# Swapping side chains on an antibody against a YraN family protein

The starting design is an antibody Fv, a pair of heavy and light variable domains, that sits across a helix, several strands and their connecting loops on a YraN family protein from Bacteroidota. All structures and outcomes here are computed predictions, untested by experiment.

Target sequence: MDYRLYEKHAAAYLRNNHCEVLAENYRRSRTQIDVVARKNGVLIVAEVKYRKHGGLPEGLISHGQKERIHREIGPLMVKYHCNEWQLLLFFYRAKSFVPEIIDLEC

Starting design: VH: QVQLVQSGAEVKKPGESVKVSCKASGYTFTRVGMHWVRQAPGQGLEWMGWIYSPDGTTQYNEKFKGRVTITADKSTSTAYMELSSLRSEDTAVYYCARLAGSGSYWGQGTTVTVSS VL: DIQMTQSPSSLSASVGDRVTITCKASQNINSYLAWYQQKPGKAPKLLISSANTRQSGVPSRFSGSGSGTDFTLTISSLQPEDFATYFCQQDYRFPYTFGQGTKVEIK

H: and L: mark the binder's heavy and light chains, and residues without a prefix belong to the target. Numbering runs sequentially along each chain rather than following an antibody scheme.

In CDR-H1, H:Arg31 lies against Trp85 and forms a salt bridge with Asp103, while H:Gly33 pairs backbones with Asn83. In CDR-H2, H:Tyr52 nestles between Trp85 and the helix residues Ile73, Gly74 and Met77. On the light chain, L:Tyr32 hydrogen-bonds to Glu20 and Arg38, and CDR-L3 gathers around His81. Each design is made from, and compared with, the best so far: the incumbent.

## Design 1: H:p.Asp55Glu/H:p.Leu99Trp/L:p.Phe94Leu

Q: Quick sanity check on these three swaps: predicted gain, loss, or wash?

A: A large loss. H:Glu55 only grazes the target, as the aspartate does, and L:Leu94 keeps the contacts with His81. In CDR-H3, H:Trp99 adds a backbone hydrogen bond to Asn83, but H:Trp50 comes off that residue, and bonds to Glu84 and Glu20 disappear. The bulky indole may displace its neighbours, though no swap is isolated.

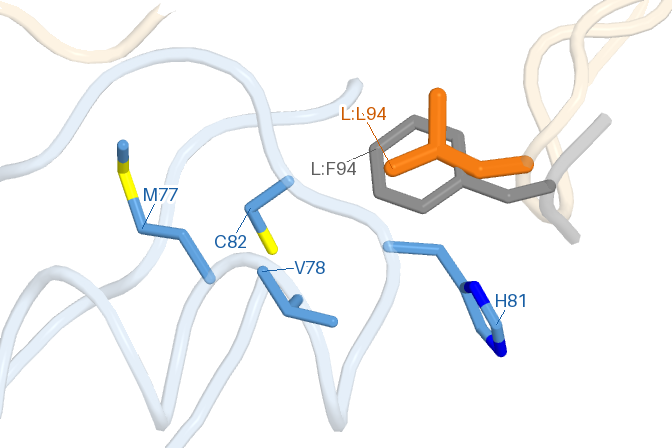
L:p.Phe94Leu, with the old side chain in gray, the new in orange, and target residues Met77, Val78, His81 and Cys82 in blue. Dashes in these pictures mark polar contacts in a single prediction; the text follows the consensus of the predictions, so the two can differ.

## Design 2: H:p.Arg31Trp/H:p.Thr57Pro

Q: Judge this variant: does predicted binding drop?

A: Yes, it drops. H:Trp31 gives up the Asp103 salt bridge and leans toward Glu67 and His70, while H:Pro57 adds Val78 to its contact with Gly74. The backbone bond between H:Gly33 and Asn83 also goes, suggesting that the new packing comes at the price of unseating CDR-H1.

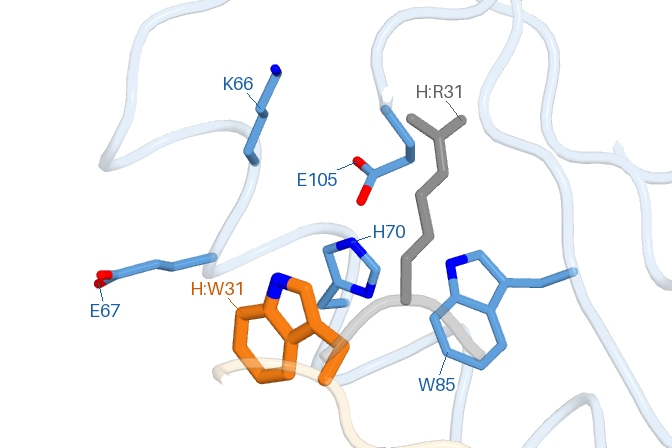
H:p.Arg31Trp near Glu67, His70, Trp85 and Glu105, with the old binder laid onto the new pose.

## Design 3: H:p.Tyr52Glu/H:p.Leu99Tyr

Q: Is this pair expected to harm binding?

A: Yes, severely. The binder cannot be placed reliably, so there are no new contacts to read. Plausibly, a charged glutamate is a poor substitute for a ring lying against Ile73, Met77 and Trp85. The larger H:Tyr99 may contribute too.

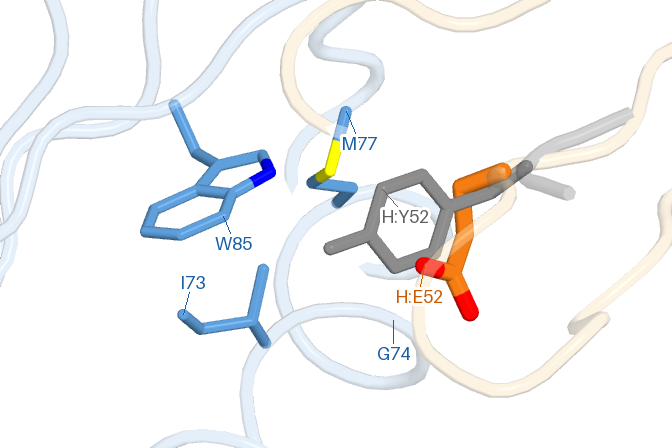
H:p.Tyr52Glu with Ile73, Gly74, Met77 and Trp85.

## Design 4: H:p.Tyr52Asn/L:p.Phe94Leu

Q: Do these swaps reduce the binder's modelled affinity?

A: Yes, sharply. H:Asn52 hydrogen-bonds to the Gly74 backbone but loses the tyrosine's broad packing, and L:Leu94 now just brushes His81. New CDR-H1 backbone bonds to Trp85 apparently cannot make up for the missing aromatic surface.

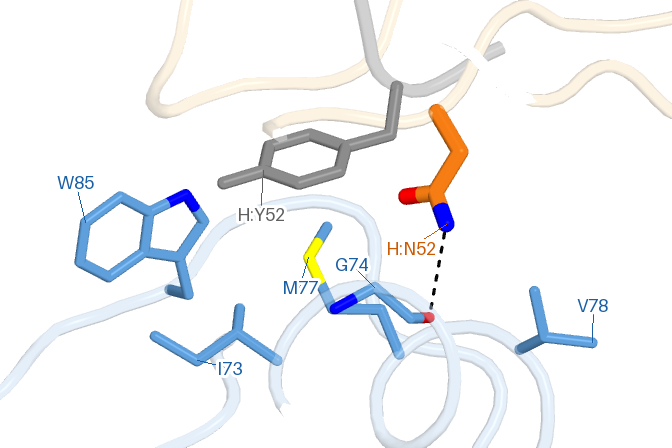
H:p.Tyr52Asn beside Ile73, Gly74, Met77 and Trp85.

## Design 5: H:p.Val32Ser/H:p.Gly33Ala

Q: Is predicted binding lost with these CDR-H1 swaps?

A: No, it improves, and this becomes the incumbent. H:Ser32 rests on Glu84 as the valine does, while H:Ala33 keeps the backbone bond to Asn83 and adds packing against it. H:Arg31 also gains a backbone pairing with Trp85. Serine may suit its acidic neighbour and the methyl may fill a small gap, but their effects cannot be separated.

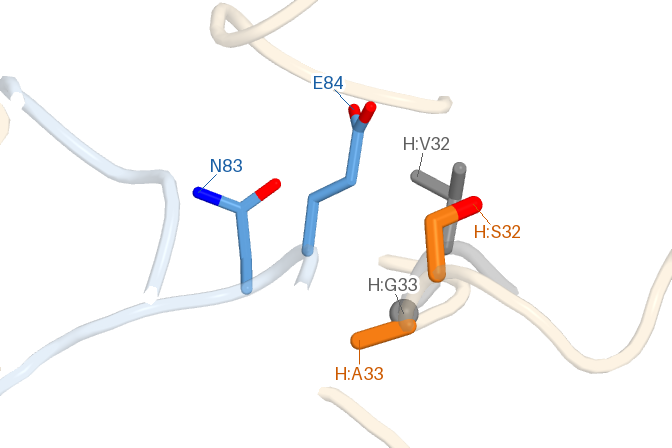
H:p.Val32Ser/H:p.Gly33Ala beside Asn83 and Glu84.

## Design 6: H:p.Arg31Lys/L:p.Phe94Trp

Q: Assume both swaps are introduced. Is binding predicted to drop?

A: No, it is predicted to stay level, and the incumbent stays. H:Lys31 keeps the packing and backbone pairing with Trp85 but loses the Asp103 salt bridge. L:Trp94 adds contact with Asn83 and hydrogen bonds to the backbone of Met77 and Val78. Either both swaps are tolerated or their effects cancel.

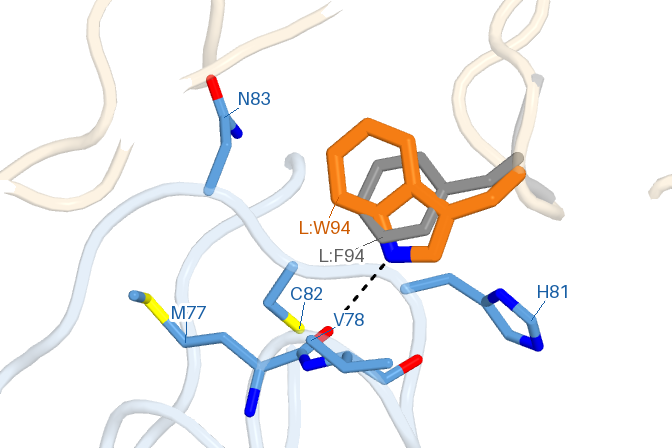
L:p.Phe94Trp among Met77, Val78, His81, Cys82 and Asn83.

## Design 7: L:p.Asp91Asn

Q: A quick check on this CDR-L3 swap: computed gain, loss, or wash?

A: Gain, giving a new incumbent. Both side chains hydrogen-bond to Asn40, but asparagine also bonds to its backbone, replacing a link to the Gly41 backbone. H:Gly101 gains a bond to Asn40 as L:Ser50 loses one. A neutral amide, able to donate as well as accept hydrogen bonds, probably matches this loop better than a carboxylate.

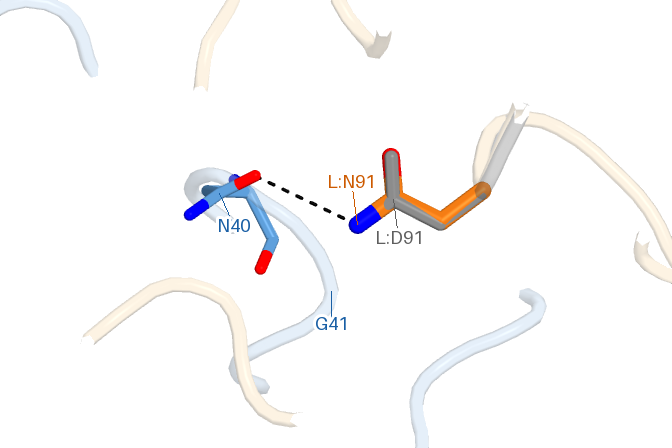
L:p.Asp91Asn beside Asn40 and Gly41.

## Design 8: H:p.Gln59Val/H:p.Leu99Thr/L:p.Ser50Trp

Q: Judge this triple variant: does modelled binding drop?

A: No, it climbs, and all three swaps carry forward. H:Val59 keeps the Val78 contact with a nonpolar side chain. H:Thr99 hydrogen-bonds to Asn83, which leucine hardly reaches. In CDR-L2, L:Trp50 covers Lys39 and Asn40, where serine only skims Asn40. Nearby, H:Trp50 gains a bond to the Cys82 backbone. Any of these changes could account for the gain.

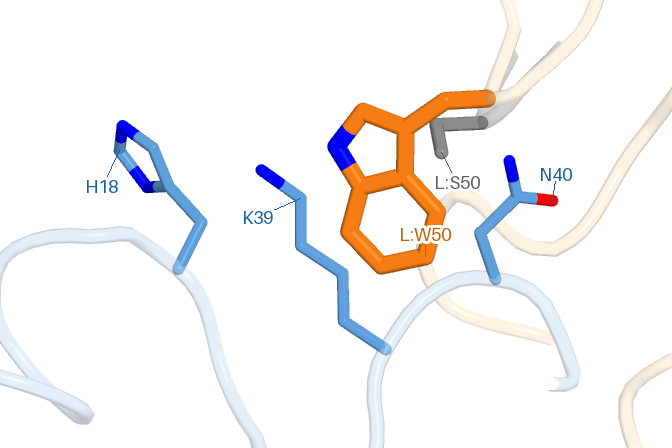
L:p.Ser50Trp with His18, Lys39 and Asn40.

## Design 9: L:p.Trp50Met

Q: Is methionine here expected to harm binding?

A: No, it is likely neutral, and the incumbent stays. L:Met50 lets go of Lys39 but still lies against Asn40. The indole therefore seems dispensable, at least when another sizeable nonpolar side chain takes its place.

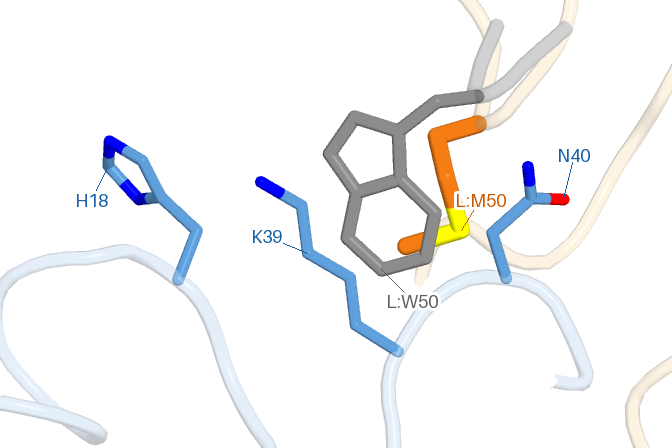
L:p.Trp50Met with His18, Lys39 and Asn40.

## Design 10: H:p.Arg31Ser/H:p.Ala33Leu/L:p.Ser49Leu

Q: Does this combination reduce predicted affinity?

A: Yes, greatly. H:Ser31 loses Asp103 and Glu105 and scarcely meets Trp85. H:Leu33 reaches Met77 but forfeits the backbone bond to Asn83, and H:Thr99 loses its bond there too. Framework residue L:Leu49 remains marginal beside Asn40. The likeliest trouble is in CDR-H1, with one side chain too short and another too bulky.

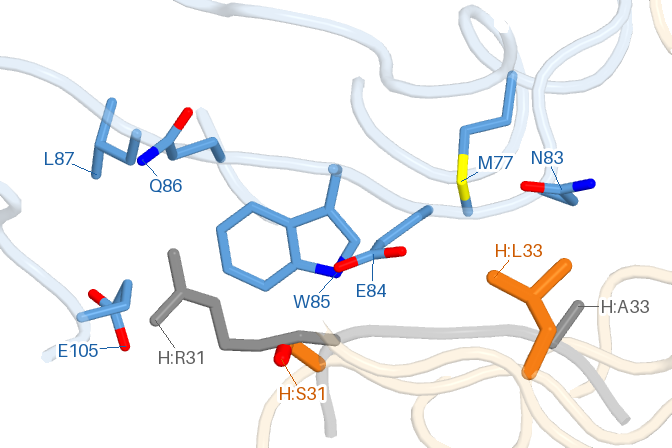
H:p.Arg31Ser/H:p.Ala33Leu with Met77, Asn83, Glu84, Trp85 and Glu105.

## Design 11: L:p.Arg93Lys

Q: Is computed binding lost with this CDR-L3 swap?

A: No, it is preserved, though the swap is not kept. Lysine lies against His81 just as arginine does, as one might expect of two long, positively charged side chains.

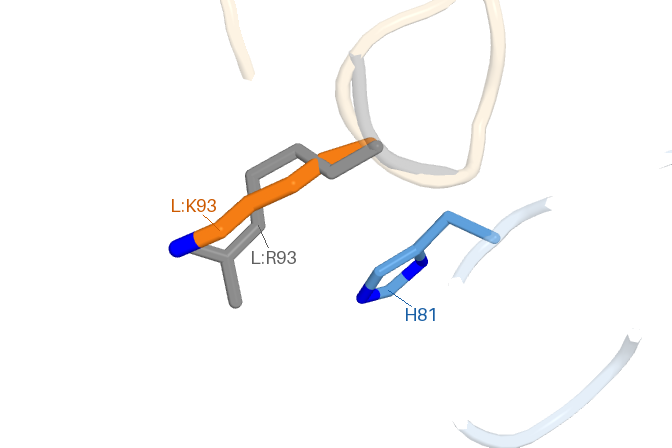
L:p.Arg93Lys beside His81.

## Design 12: H:p.Arg31Trp/H:p.Ala33Ser/L:p.Asn91Leu

Q: Suppose these three go in. Is binding predicted to drop?

A: Yes, it is predicted to drop. H:Trp31 again turns to His70, abandoning Trp85, Asp103 and Glu105. H:Ser33 bonds to the Asn83 backbone, but without alanine's backbone pairing or packing. L:Leu91, lacking a polar tip, loses the bonds to Asn40. Both chains give up anchoring contacts, so the blame may be shared.

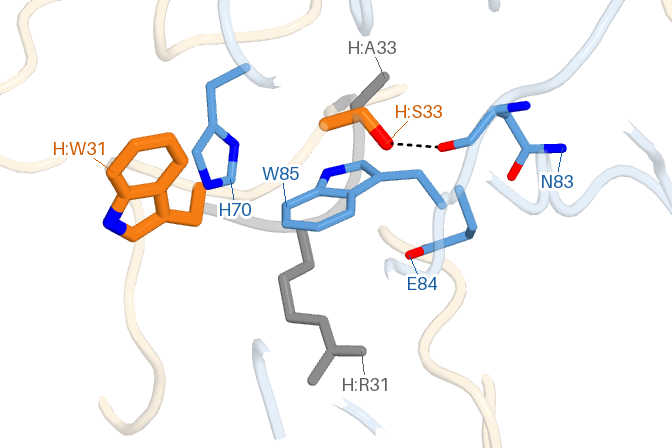
H:p.Arg31Trp/H:p.Ala33Ser near His70, Asn83, Glu84 and Trp85, with the old binder laid onto the new pose.

## Design 13: H:p.Val59Gln/H:p.Ala100Arg/L:p.Asn91Glu

Q: Sanity check on this trio: predicted gain, loss, or wash?

A: Loss. H:Gln59 loosens its hold on Val78. H:Arg100 forms no salt bridge with Glu84, staying as peripheral as the alanine. L:Glu91 drops the Asn40 hydrogen bonds, which fits the earlier preference for an amide over an acid, though this design does not isolate it.

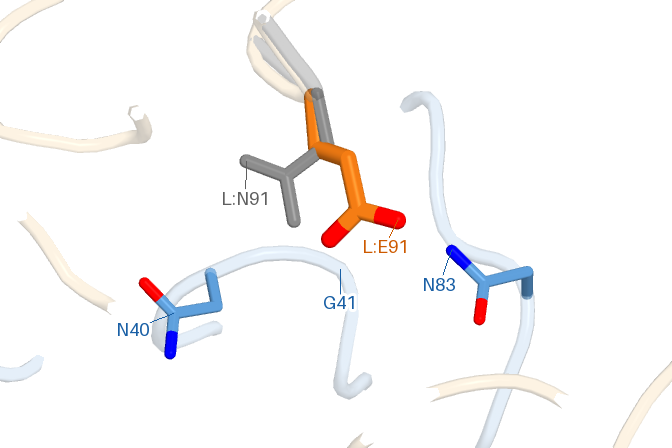
L:p.Asn91Glu with Asn40, Gly41 and Asn83.

## Design 14: H:p.Thr57Ser/H:p.Gly101Leu/L:p.Arg93Tyr

Q: Judge this variant: does computed binding drop?

A: No, it holds steady, and the incumbent remains. H:Ser57 and L:Tyr93 keep the contacts with Gly74 and His81, respectively. H:Leu101 retains the backbone bond to Glu84 and adds packing against Val42, Glu84 and Gln86. That extra surface may be offset by the lost bond between H:Thr99 and Asn83.

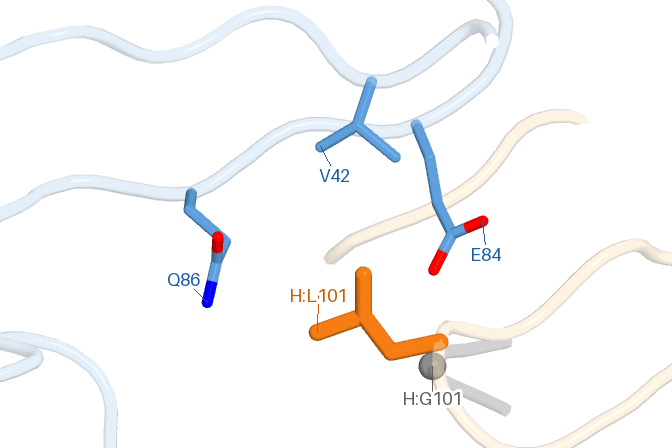
H:p.Gly101Leu with Val42, Glu84 and Gln86.

## Design 15: L:p.Tyr32Lys/L:p.Tyr92Trp

Q: Are these light-chain swaps expected to harm binding?

A: Yes, badly. L:Lys32 keeps only Asn40, losing the tyrosine's bonds to Glu20 and Arg38 and its packing along Arg38 and Lys39. L:Trp92 still touches Arg38 but loses its backbone bond to it. A positive charge near two basic target residues is a plausible cause, as is the larger ring in CDR-L3.

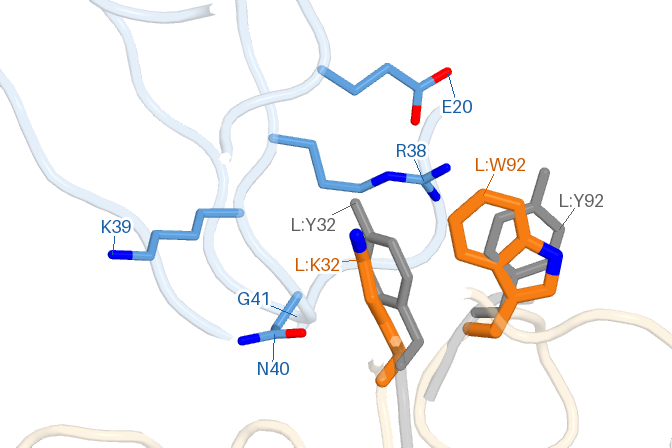
L:p.Tyr32Lys/L:p.Tyr92Trp with Glu20, Arg38, Lys39 and Asn40.

## Design 16: H:p.Thr57Leu/L:p.Arg93Lys

Q: Does this pair reduce modelled affinity?

A: No, it leaves it about as is, and neither swap is kept. H:Leu57 extends from Gly74 to Pro75, and L:Lys93 again rests on His81. A little more contact with the helix seems to earn nothing here.

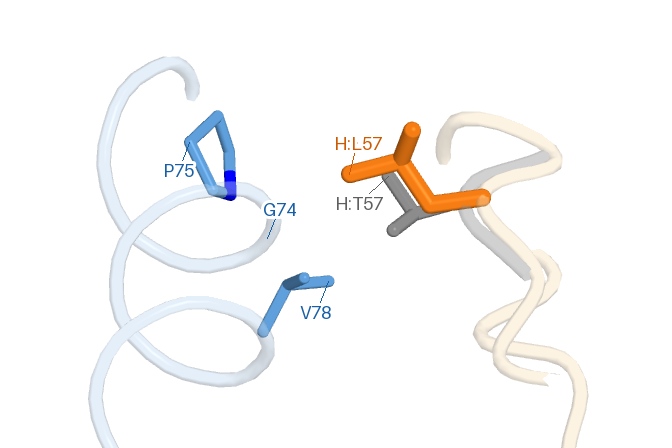
H:p.Thr57Leu beside Gly74, Pro75 and Val78.

## Design 17: L:p.Tyr32His

Q: Is predicted binding lost with this CDR-L1 swap?

A: No, it is preserved, and the incumbent stands. Histidine loses the bonds to Glu20 and Arg38 and only skims Arg38, Asn40 and Gly41, so the contacts do not explain the result. It does suggest that design 15 suffers from the lysine itself or from L:Trp92, more than from losing this tyrosine's bonds.

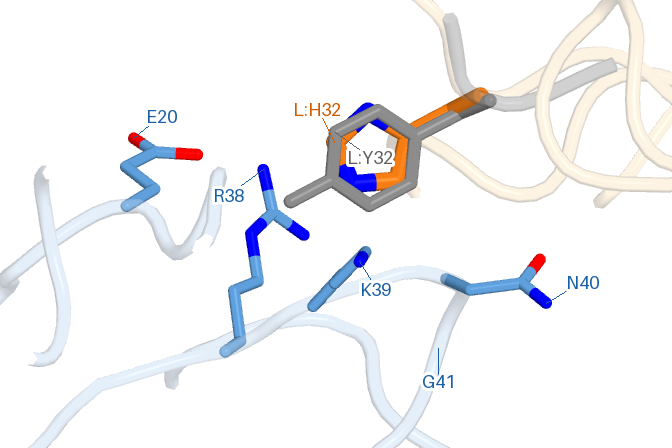
L:p.Tyr32His with Glu20, Arg38, Lys39, Asn40 and Gly41.

## Design 18: L:p.Ser49Thr

Q: Assume this framework swap is made. Is binding predicted to drop?

A: No, it is predicted to stay level, leaving the incumbent in place. Threonine, like serine, sits at the fringe of Asn40, where an extra methyl seems to have little to do.

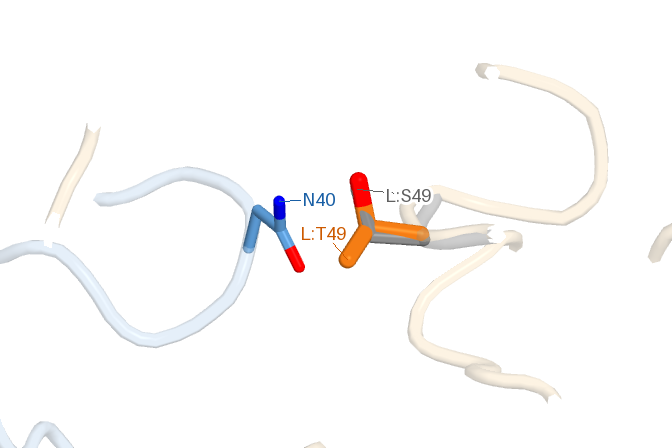
L:p.Ser49Thr near Asn40.

## The final design

The overall best is design 8, predicted to bind far better than the start. It carries H:p.Val32Ser/H:p.Gly33Ala/H:p.Gln59Val/H:p.Leu99Thr/L:p.Ser50Trp/L:p.Asp91Asn, and its interface is modelled with confidence.

Final sequence: VH: QVQLVQSGAEVKKPGESVKVSCKASGYTFTRSAMHWVRQAPGQGLEWMGWIYSPDGTTVYNEKFKGRVTITADKSTSTAYMELSSLRSEDTAVYYCARTAGSGSYWGQGTTVTVSS VL: DIQMTQSPSSLSASVGDRVTITCKASQNINSYLAWYQQKPGKAPKLLISWANTRQSGVPSRFSGSGSGTDFTLTISSLQPEDFATYFCQQNYRFPYTFGQGTKVEIK

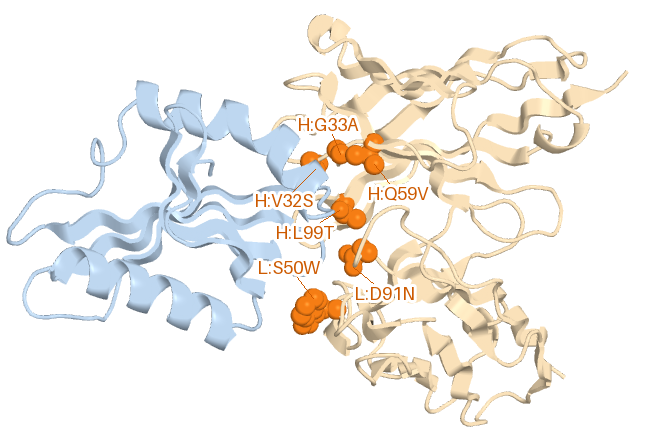
The final complex, with the target in pale blue, the binder in pale orange and the side chains that differ from the start as orange spheres.

## What this target wants from a binder

The predictions favor a close fit along Asn83, Glu84 and Trp85. That means a long, positive side chain at H:31, small residues such as serine and alanine at H:32 and H:33, and intact backbone pairing. The best design adds a compact, polar H:Thr99 to bond with Asn83. Along the helix and around His81, it relies on the aromatics H:Trp50, H:Tyr52, L:Phe94 and L:Tyr96, with nonpolar H:Val59 against Val78.

At Asn40, the predictions favor an amide at L:91, the only gain traced to a single swap. Tryptophan or methionine serves at L:50, and tyrosine or histidine at L:32, while L:Tyr92 holds Arg38. Positions H:57 and L:93 appear permissive.

The warnings mostly come from combined swaps and are less certain. The predictions lean against tryptophan or serine at H:31, bulk at H:33, large aromatics at H:99, and losing the ring at H:52 or L:94. They also disfavor an acid or leucine at L:91, and L:Lys32 paired with L:Trp92. Extra contact alone is no guarantee of better predicted binding, especially when it disturbs the hydrogen bonds around Asn40 and Asn83.